User: The target is an HTH domain-containing protein from Bacteroidaceae. What chemical problem does this site pose?

Target: MNTLVQLHRILELHQLIRSERTGHYTDLAAKLHVSVRTISNYFDELREMGAKIGFDELHTTYYYKNGFDMVYRFEIKVSSTEDNMLREEPTRISDG

Starting minibinder: SEAARRVDAAIAPLRDLLRRNGIEMEARREDTEYSSEIYLAFEVRISGHPFDSHERRIALVIEAIEAIERAKAAHPDVNIVHEVRPTARPQ

Modelled complex:
Amino acid sequence: MNTLVQLHRILELHQLIRSERTGHYTDLAAKLHVSVRTISNYFDELREMGAKIGFDELHTTYYYKNGFDMVYRFEIKVSSTEDNMLREEPTRISDG
Amino acid sequence: SEAARRVDAAIAPLRDLLRRNGIEMEARREDTEYSSEIYLAFEVRISGHPFDSHERRIALVIEAIEAIERAKAAHPDVNIVHEVRPTARPQ
């Protein structure tokens, strides 16, 4: 299963919930081309991230009770050492 | 230095991607006699955009992850460690 495809689908689900245009679970499964079980798994992931999800029966939509919004934070360390390529031969030194 | 050139080359595609999309990136460089390190941080907000361009924001997150993975593959002589995490932001 492609992890980036799953990321794309959960982020689209997030937008549907935030914009309050989801429909029922089965509507979401059809919109995202996944099973109902997969939608349930995505809801669990969103809750693990801090989302509080309710259902509005009058408008037939899920919504965030806590105004949940996702911000993806990237933190990257990029480094190089002059002898970086030589470190993989541990314990052995070829010098004199 | 050669280490600094390797680091700069590795981050260039990611930096270009962020610039094209108007994403501000924090960067801090720490060089020594034998090494070069750069720390990068940036955020991509998925919702709440005035243009309602959620497909673009989602694509950007994915493109950023892919750019990092491509940098790792293209620059085996550079150490790249990253963390990508969602955070909740109340309204």

Expert: A binder has to satisfy an extended strand's backbone hydrogen bonds while accommodating side chains that alternate between charged and hydrophobic. In the starting design, binder strands 2 and 3 flank that target strand, helix 1 lies by its far end, and helix 2 rests against the target's first helix. The structures here are models, so every effect on binding is a prediction, not a measurement.

User: What does A10S+I38L do to the starting binder?

Expert: The pair is predicted to be neutral, so the start remains the running best. Position 10 in helix 1 only grazes target V78, before and after. In strand 2, L38 loses isoleucine's packing against V78 but keeps the backbone hydrogen bond, which may matter more here.

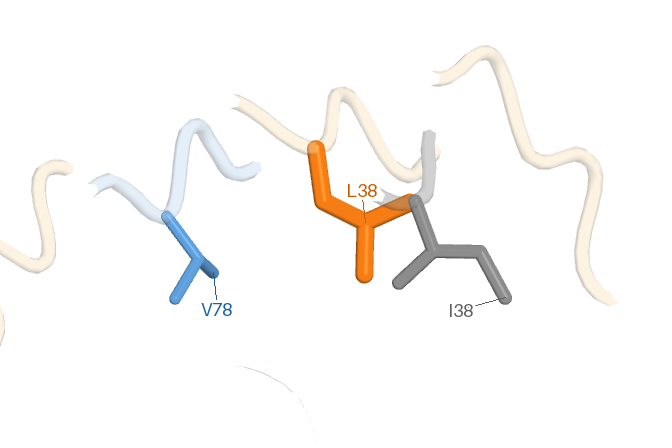
I38L beside target V78, with the old side chain gray, the new one orange and target residues blue. Here and below, any dashes link polar atoms that lie close in one sampled model; a bond that most other predictions lack is treated as absent in the text.

User: What about A27P+V84Q?

Expert: Predicted affinity rises, and this becomes the running best. The edited residues' contacts don't explain why: loop position 27 stays off the target, and Q84 in strand 3 packs on target Y72 and F74 as valine does. Binder S1 and R6 gain hydrogen bonds to target E82 and T81, while binder I46 loses its hold on M70. Neither edit can be credited alone.

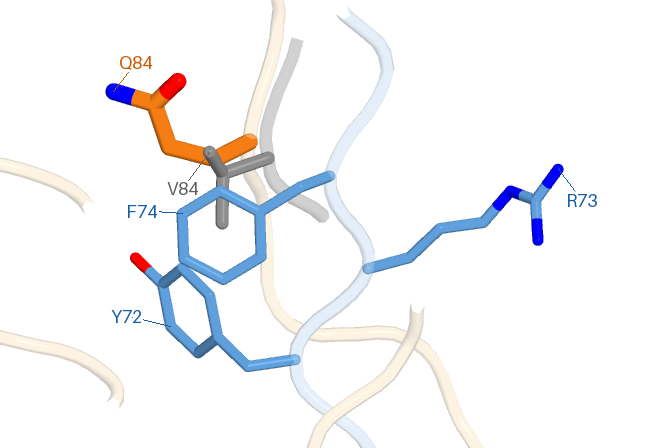
V84Q with target Y72, R73 and F74.

User: How does R6F+L14Y+S36P+F42T compare with that?

Expert: It is a much poorer predicted binder. In helix 1, F6 packs on target V78 but cannot replace arginine's hydrogen bonds to S80 and T81 or its salt bridge with D83, and Y14 leaves I76. In strand 2, P36, which has no amide hydrogen, loses the backbone bond to target S80. T42 keeps F74 but lets go of I76.

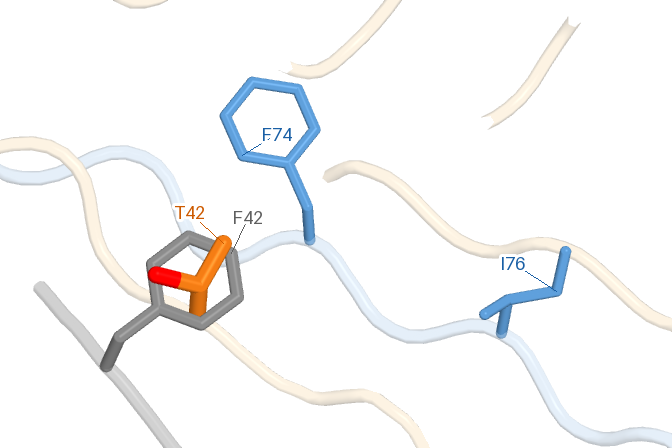
F42T with target F74 and I76.

User: And Y39V+Q84R+A88K+Q91N?

Expert: These are predicted to weaken binding. V39 in strand 2 packs on target E75, R84 still lies on Y72 and F74, and tail positions 88 and 91 contribute little either way. A charge beside those rings may be costly, and helix 1 loses contacts around target S80 to E82, but the cause is unclear.

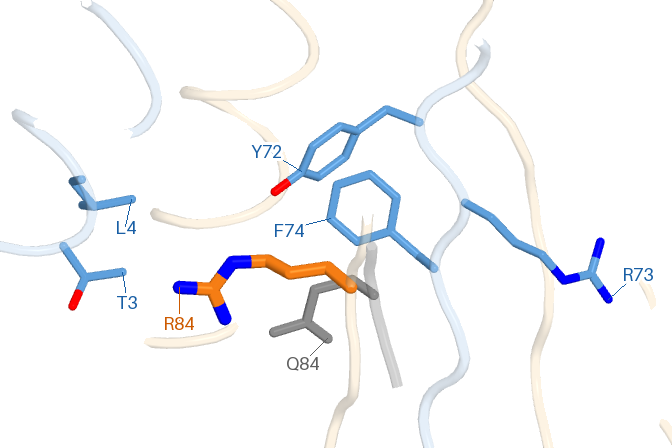
Q84R with target T3, L4, Y72, R73 and F74.

User: What happens with A3S+V61W?

Expert: Predicted affinity falls sharply. W61 in helix 2 adds target L7 and F74 to valine's partners, L11 and Y72. Meanwhile S3 in helix 1 keeps only target S80, and binder S1 and R6 lose hydrogen bonds. The large ring may crowd the interface despite touching more of it.

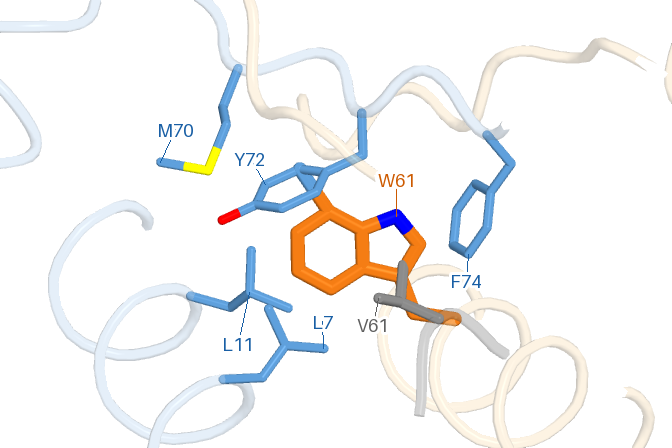
V61W with target L7, L11, M70, Y72 and F74.

User: Where does A3V+I65L come out?

Expert: It is predicted to be strongly deleterious. L65 in helix 2 packs on target L4 and F74 just as isoleucine does. V3 loses target T81 and E82, and the hydrogen bonds from binder S1 and R6 to those residues vanish. Alanine's small size may let helix 1 sit closer, though the leucine could also contribute.

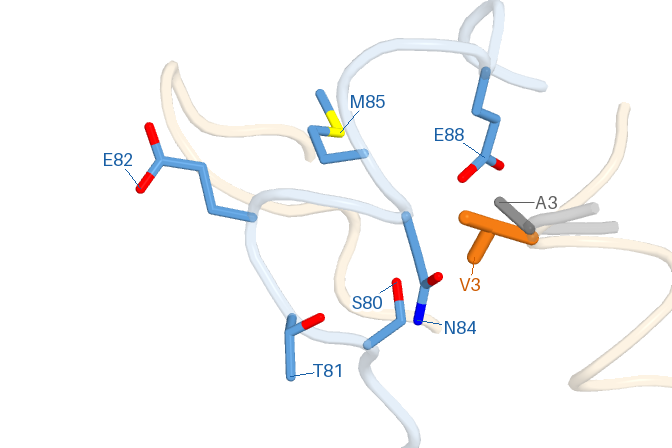
A3V with target S80, T81, E82, N84, M85 and E88.

User: Suppose the binder carries E2G+R6P+F42H+V78I.

Expert: Predicted binding weakens greatly, and the pose shifts. Glycine and proline both tend to destabilize helices, and P6 loses arginine's polar contacts with target S80, T81 and D83. H42 gives up its backbone bond to target F74 and hardly touches it. Binder loop position 78 remains peripheral.

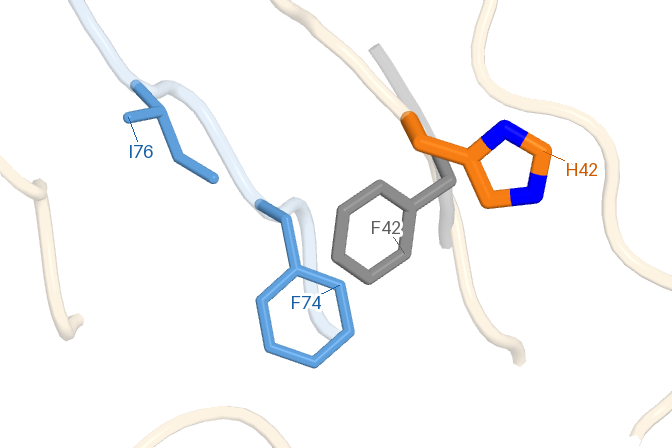
F42H with target F74 and I76.

User: What is the prediction for Y39K+P86W?

Expert: A large fall in predicted affinity. K39 packs on target K77, bringing like charges together. In strand 3, W86 keeps proline's partners, target M49 and Y72, and reaches L7, I10, L11, M70 and V71. Yet binder I46 loses target H14 and binder E66 loses L4, suggesting that the bulky ring displaces other packing.

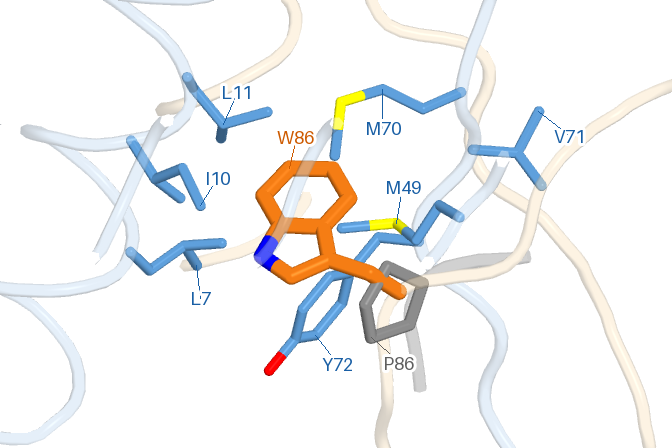
P86W with target L7, I10, L11, M49, M70, V71 and Y72.

User: How about E37Q+F42Y+S47Q+V61N?

Expert: This is a far poorer predicted binder. In strand 2, Q37 leaves target K77 and Y42 loses the backbone bond to F74. In the following loop, Q47 lacks serine's hydrogen bonds to target R18 and D69. N61 trades target L11 and Y72 for F74, putting a polar amide in hydrophobic surroundings. Any of these could matter.

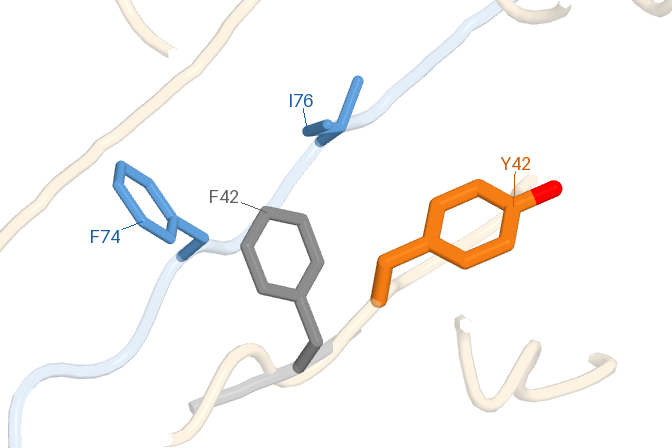
F42Y with target F74 and I76, the old binder laid onto the new pose.

User: What do the loop edits E33P+T87P do?

Expert: They are predicted to be deleterious. Position 33 only brushes target E82 in either form. P87 loses threonine's backbone bond to target V71, and binder R89 loses its own to D69. Proline cannot donate a backbone hydrogen bond, so it plausibly frays the pairing beyond strand 3.

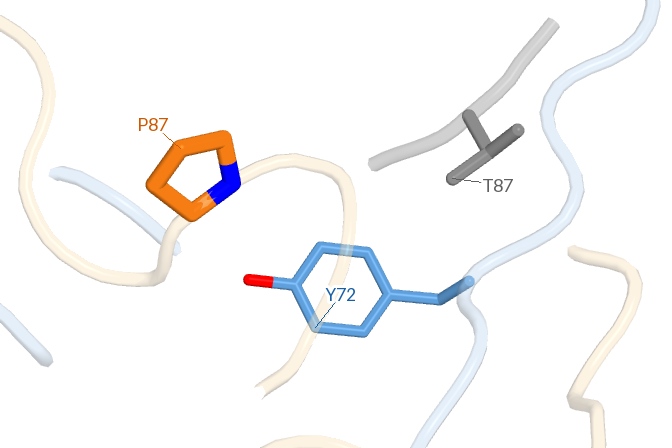
T87P near target Y72, the old binder laid onto the new pose.

User: And V7F+F42E+V44I+Q84I?

Expert: These are predicted to strengthen binding, and the design becomes the running best. The pose shifts. F7 in helix 1 packs on target I76 and V78 instead of V78 through S80. In strand 2, E42 keeps the backbone bond and packing with target F74, and I44 adds packing on Y72. I84 exchanges target F74 for L7 and M70 while retaining Y72.

Binder I11 now packs on target I76 and binder L14 on F74, although helix 1 loses contacts around S80 to E82. Better hydrophobic fit may explain the gain, but no single edit is isolated.

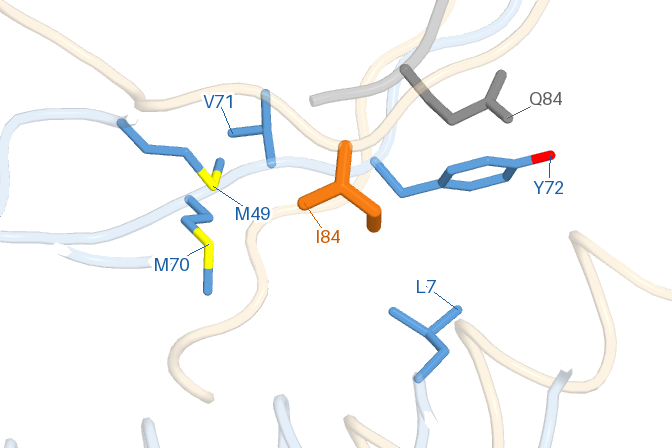
Q84I with target L7, M49, M70, V71 and Y72, the old binder laid onto the new pose.

User: From there, what does A3I+E43K+I58P+Q91M do?

Expert: Predicted affinity drops steeply, with a shifted pose. K43 reverses a strand 2 charge and loses the salt bridge with target R73. P58 loses target H8 and may distort helix 2. I3 and M91 gain packing on target V78 and N66, but binder E37 loses its salt bridge with K77.

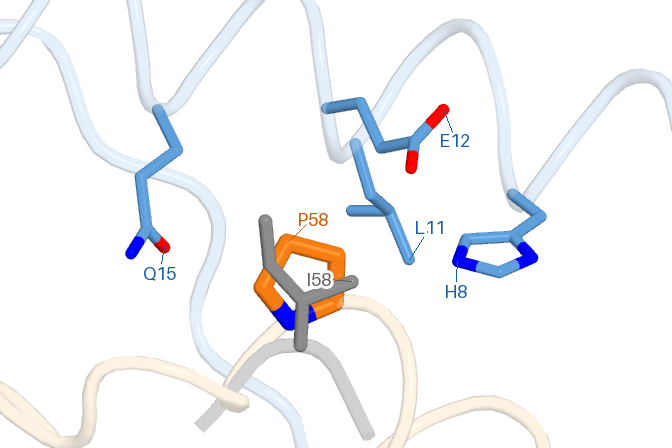
I58P with target H8, L11, E12 and Q15.

User: How does S36I+Y39W+E83Q+Q91L fare?

Expert: It is a much poorer predicted binder, with no reliable placement on the target, so its contacts can't be read. In the running best, binder S36 hydrogen-bonds to target S80 and D83, Y39 to E75, and E83 to the backbone of R73, while Q91 is free. Removing the serine and tyrosine hydroxyls may contribute.

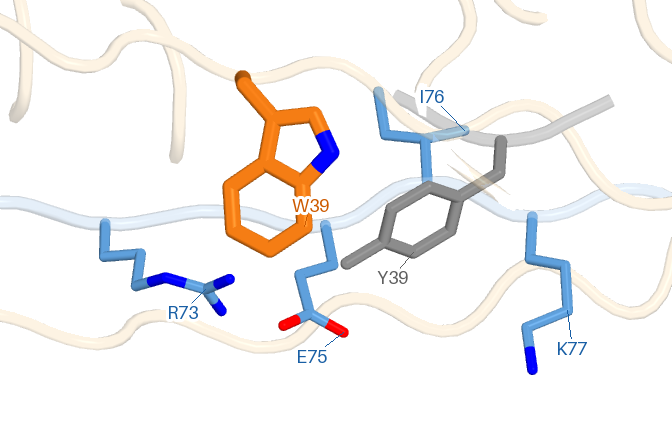
Y39W with target R73, E75, I76 and K77, the variant laid onto the earlier design's pose.

User: What about Y34K+L40I+I65L+T87V?

Expert: The set is predicted to be highly deleterious, and the models leave its position uncertain. Before the edits, binder Y34 is peripheral, L40 and T87 pair with the backbone of target I76 and D69, and I65 packs on L4 and Y72. I65L now appears in two much poorer predicted binders, but never alone.

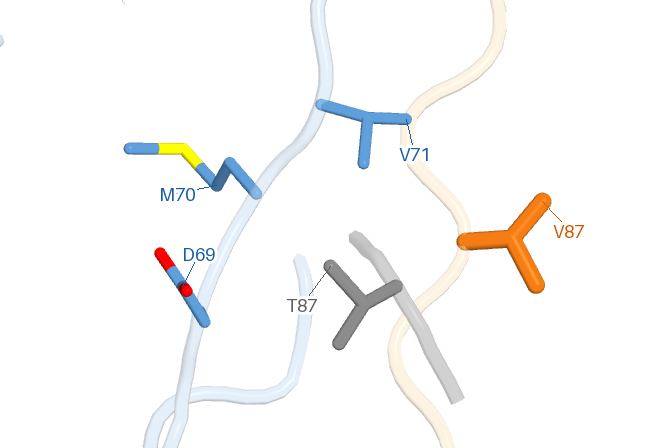
T87V with target D69, M70 and V71, the variant laid onto the earlier design's pose.

User: What follows from R6K+E37I+E43H+R45M?

Expert: Predicted binding weakens substantially. The pose shifts and none of the edited residues keeps a stable target contact. K6 leaves target V78, and strand 2 loses the salt bridges from binder E37 to K77, E43 to R73 and R45 to D69. These complementary charges probably help align the strands.

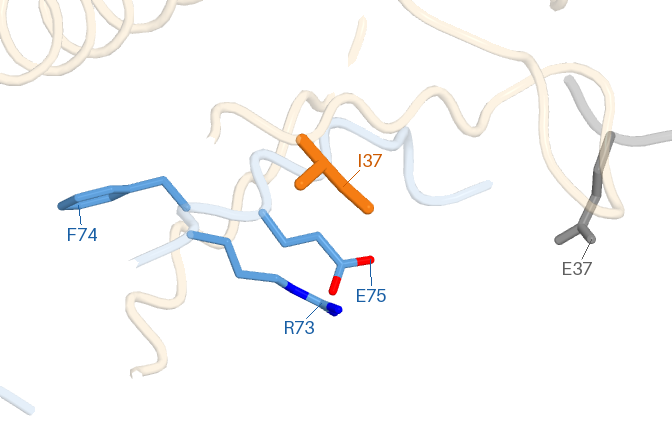
E37I with target R73, F74 and E75, the old binder laid onto the new pose.

User: And E33R+E37Q?

Expert: Predicted affinity falls a long way, and the binder adopts a different pose. R33 loses a faint contact with target N84. Q37 is close to glutamate in size but uncharged, and lies on target T81 instead of pairing with K77. That points to the charge at 37, though reversing the one at 33 may also matter.

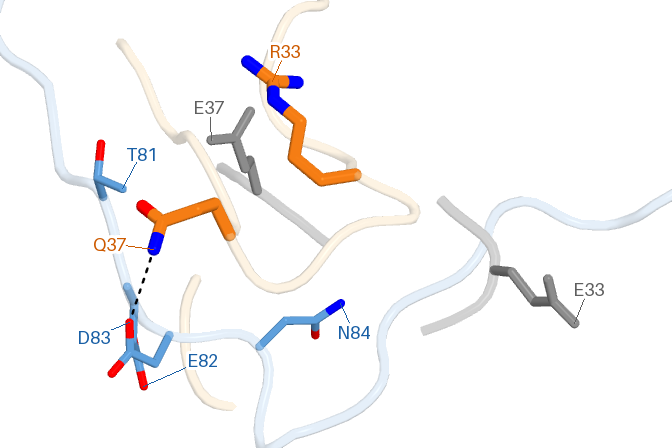
E37Q+E33R with target T81, E82, D83 and N84, the old binder laid onto the new pose.

User: What does T32S+E33H+L40G+E43V give?

Expert: A far poorer predicted binder with a shifted pose. Loop positions 32 and 33 leave target N84. The backbone at 40 pairs with target S80 instead of I76, and V43 packs on E75 instead of V71 and R73. Strand 2 has slipped out of register, perhaps because glycine loosens it and valine cannot form the salt bridge.

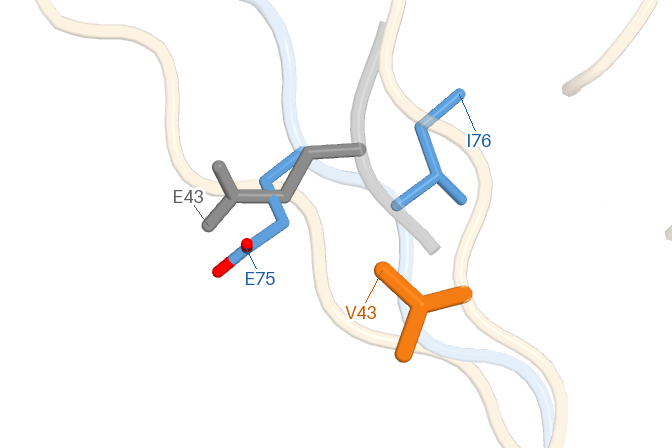
E43V with target E75 and I76, the old binder laid onto the new pose.

User: How does E37Q+Y39N+E43M+I58Y compare?

Expert: It is predicted to weaken binding severely, and the pose moves. Q37, N39 and M43 all disengage, giving up polar links to target K77, E75 and R73. Y58 hydrogen-bonds to the backbone of target H8 and keeps L11, but loses E12 and Q15. The stripped face of strand 2 is a likely cause.

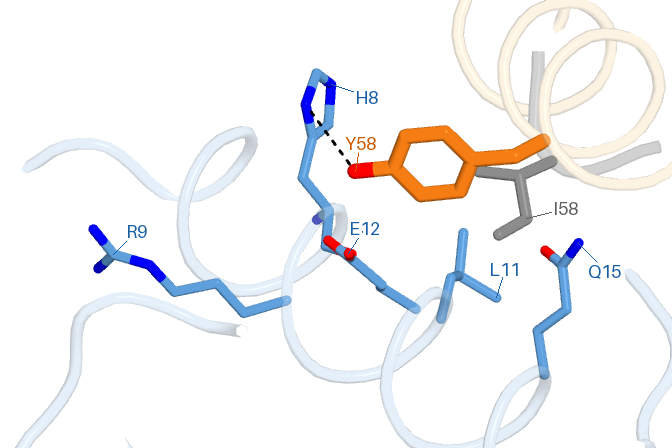
I58Y with target H8, R9, L11, E12 and Q15.

User: Which design is best overall?

Expert: The one carrying V7F+A27P+F42E+V44I+V84I, with position 84 reached by way of glutamine. It is a far better predicted binder than the start, and its interface is modelled with confidence.

Final design: SEAARRFDAAIAPLRDLLRRNGIEMEPRREDTEYSSEIYLAEEIRISGHPFDSHERRIALVIEAIEAIERAKAAHPDVNIVHEIRPTARPQ

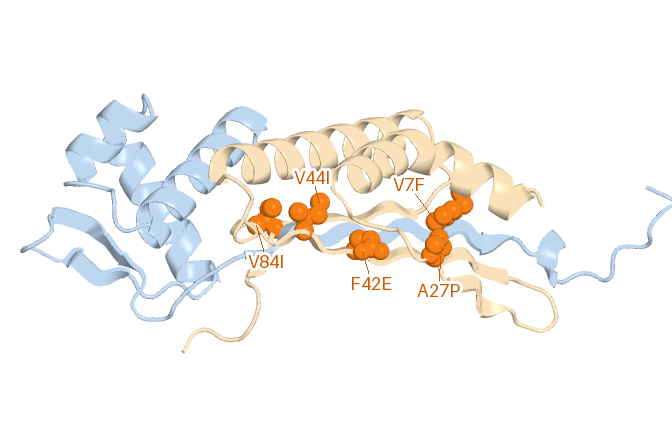
The whole final complex, with the target pale blue, the binder pale orange and side chains that differ from the start as orange spheres.

User: What does this target want from a binder?

Expert: The predictions favor backbone pairing along both edges of the target strand, through binder positions 36, 38, 40, 42, 44 and 46 on one side and 79, 81, 83, 85 and 87 on the other.

On the polar face, they favor matching partners: binder E37 for target K77, Y39 for E75, E43 for R73 and R45 for D69, with small hydroxyl side chains at 36 and 47 near target D83 and D69.

On the hydrophobic face, they favor binder F7, I11 and L14 over target V78, I76 and F74, with I44, V61 and I84 around Y72. Binder I46, I58, I62 and I65 cover the target's first helix. Position 42 keeps its backbone bond in the favored designs but need not be aromatic.

They disfavor removing the strand 2 charges, putting proline into helices or paired backbone positions, and placing tryptophan at 61 or 86. Because every design combines edits, these preferences are inferences, best supported where they recur, as at binder positions 37 and 43.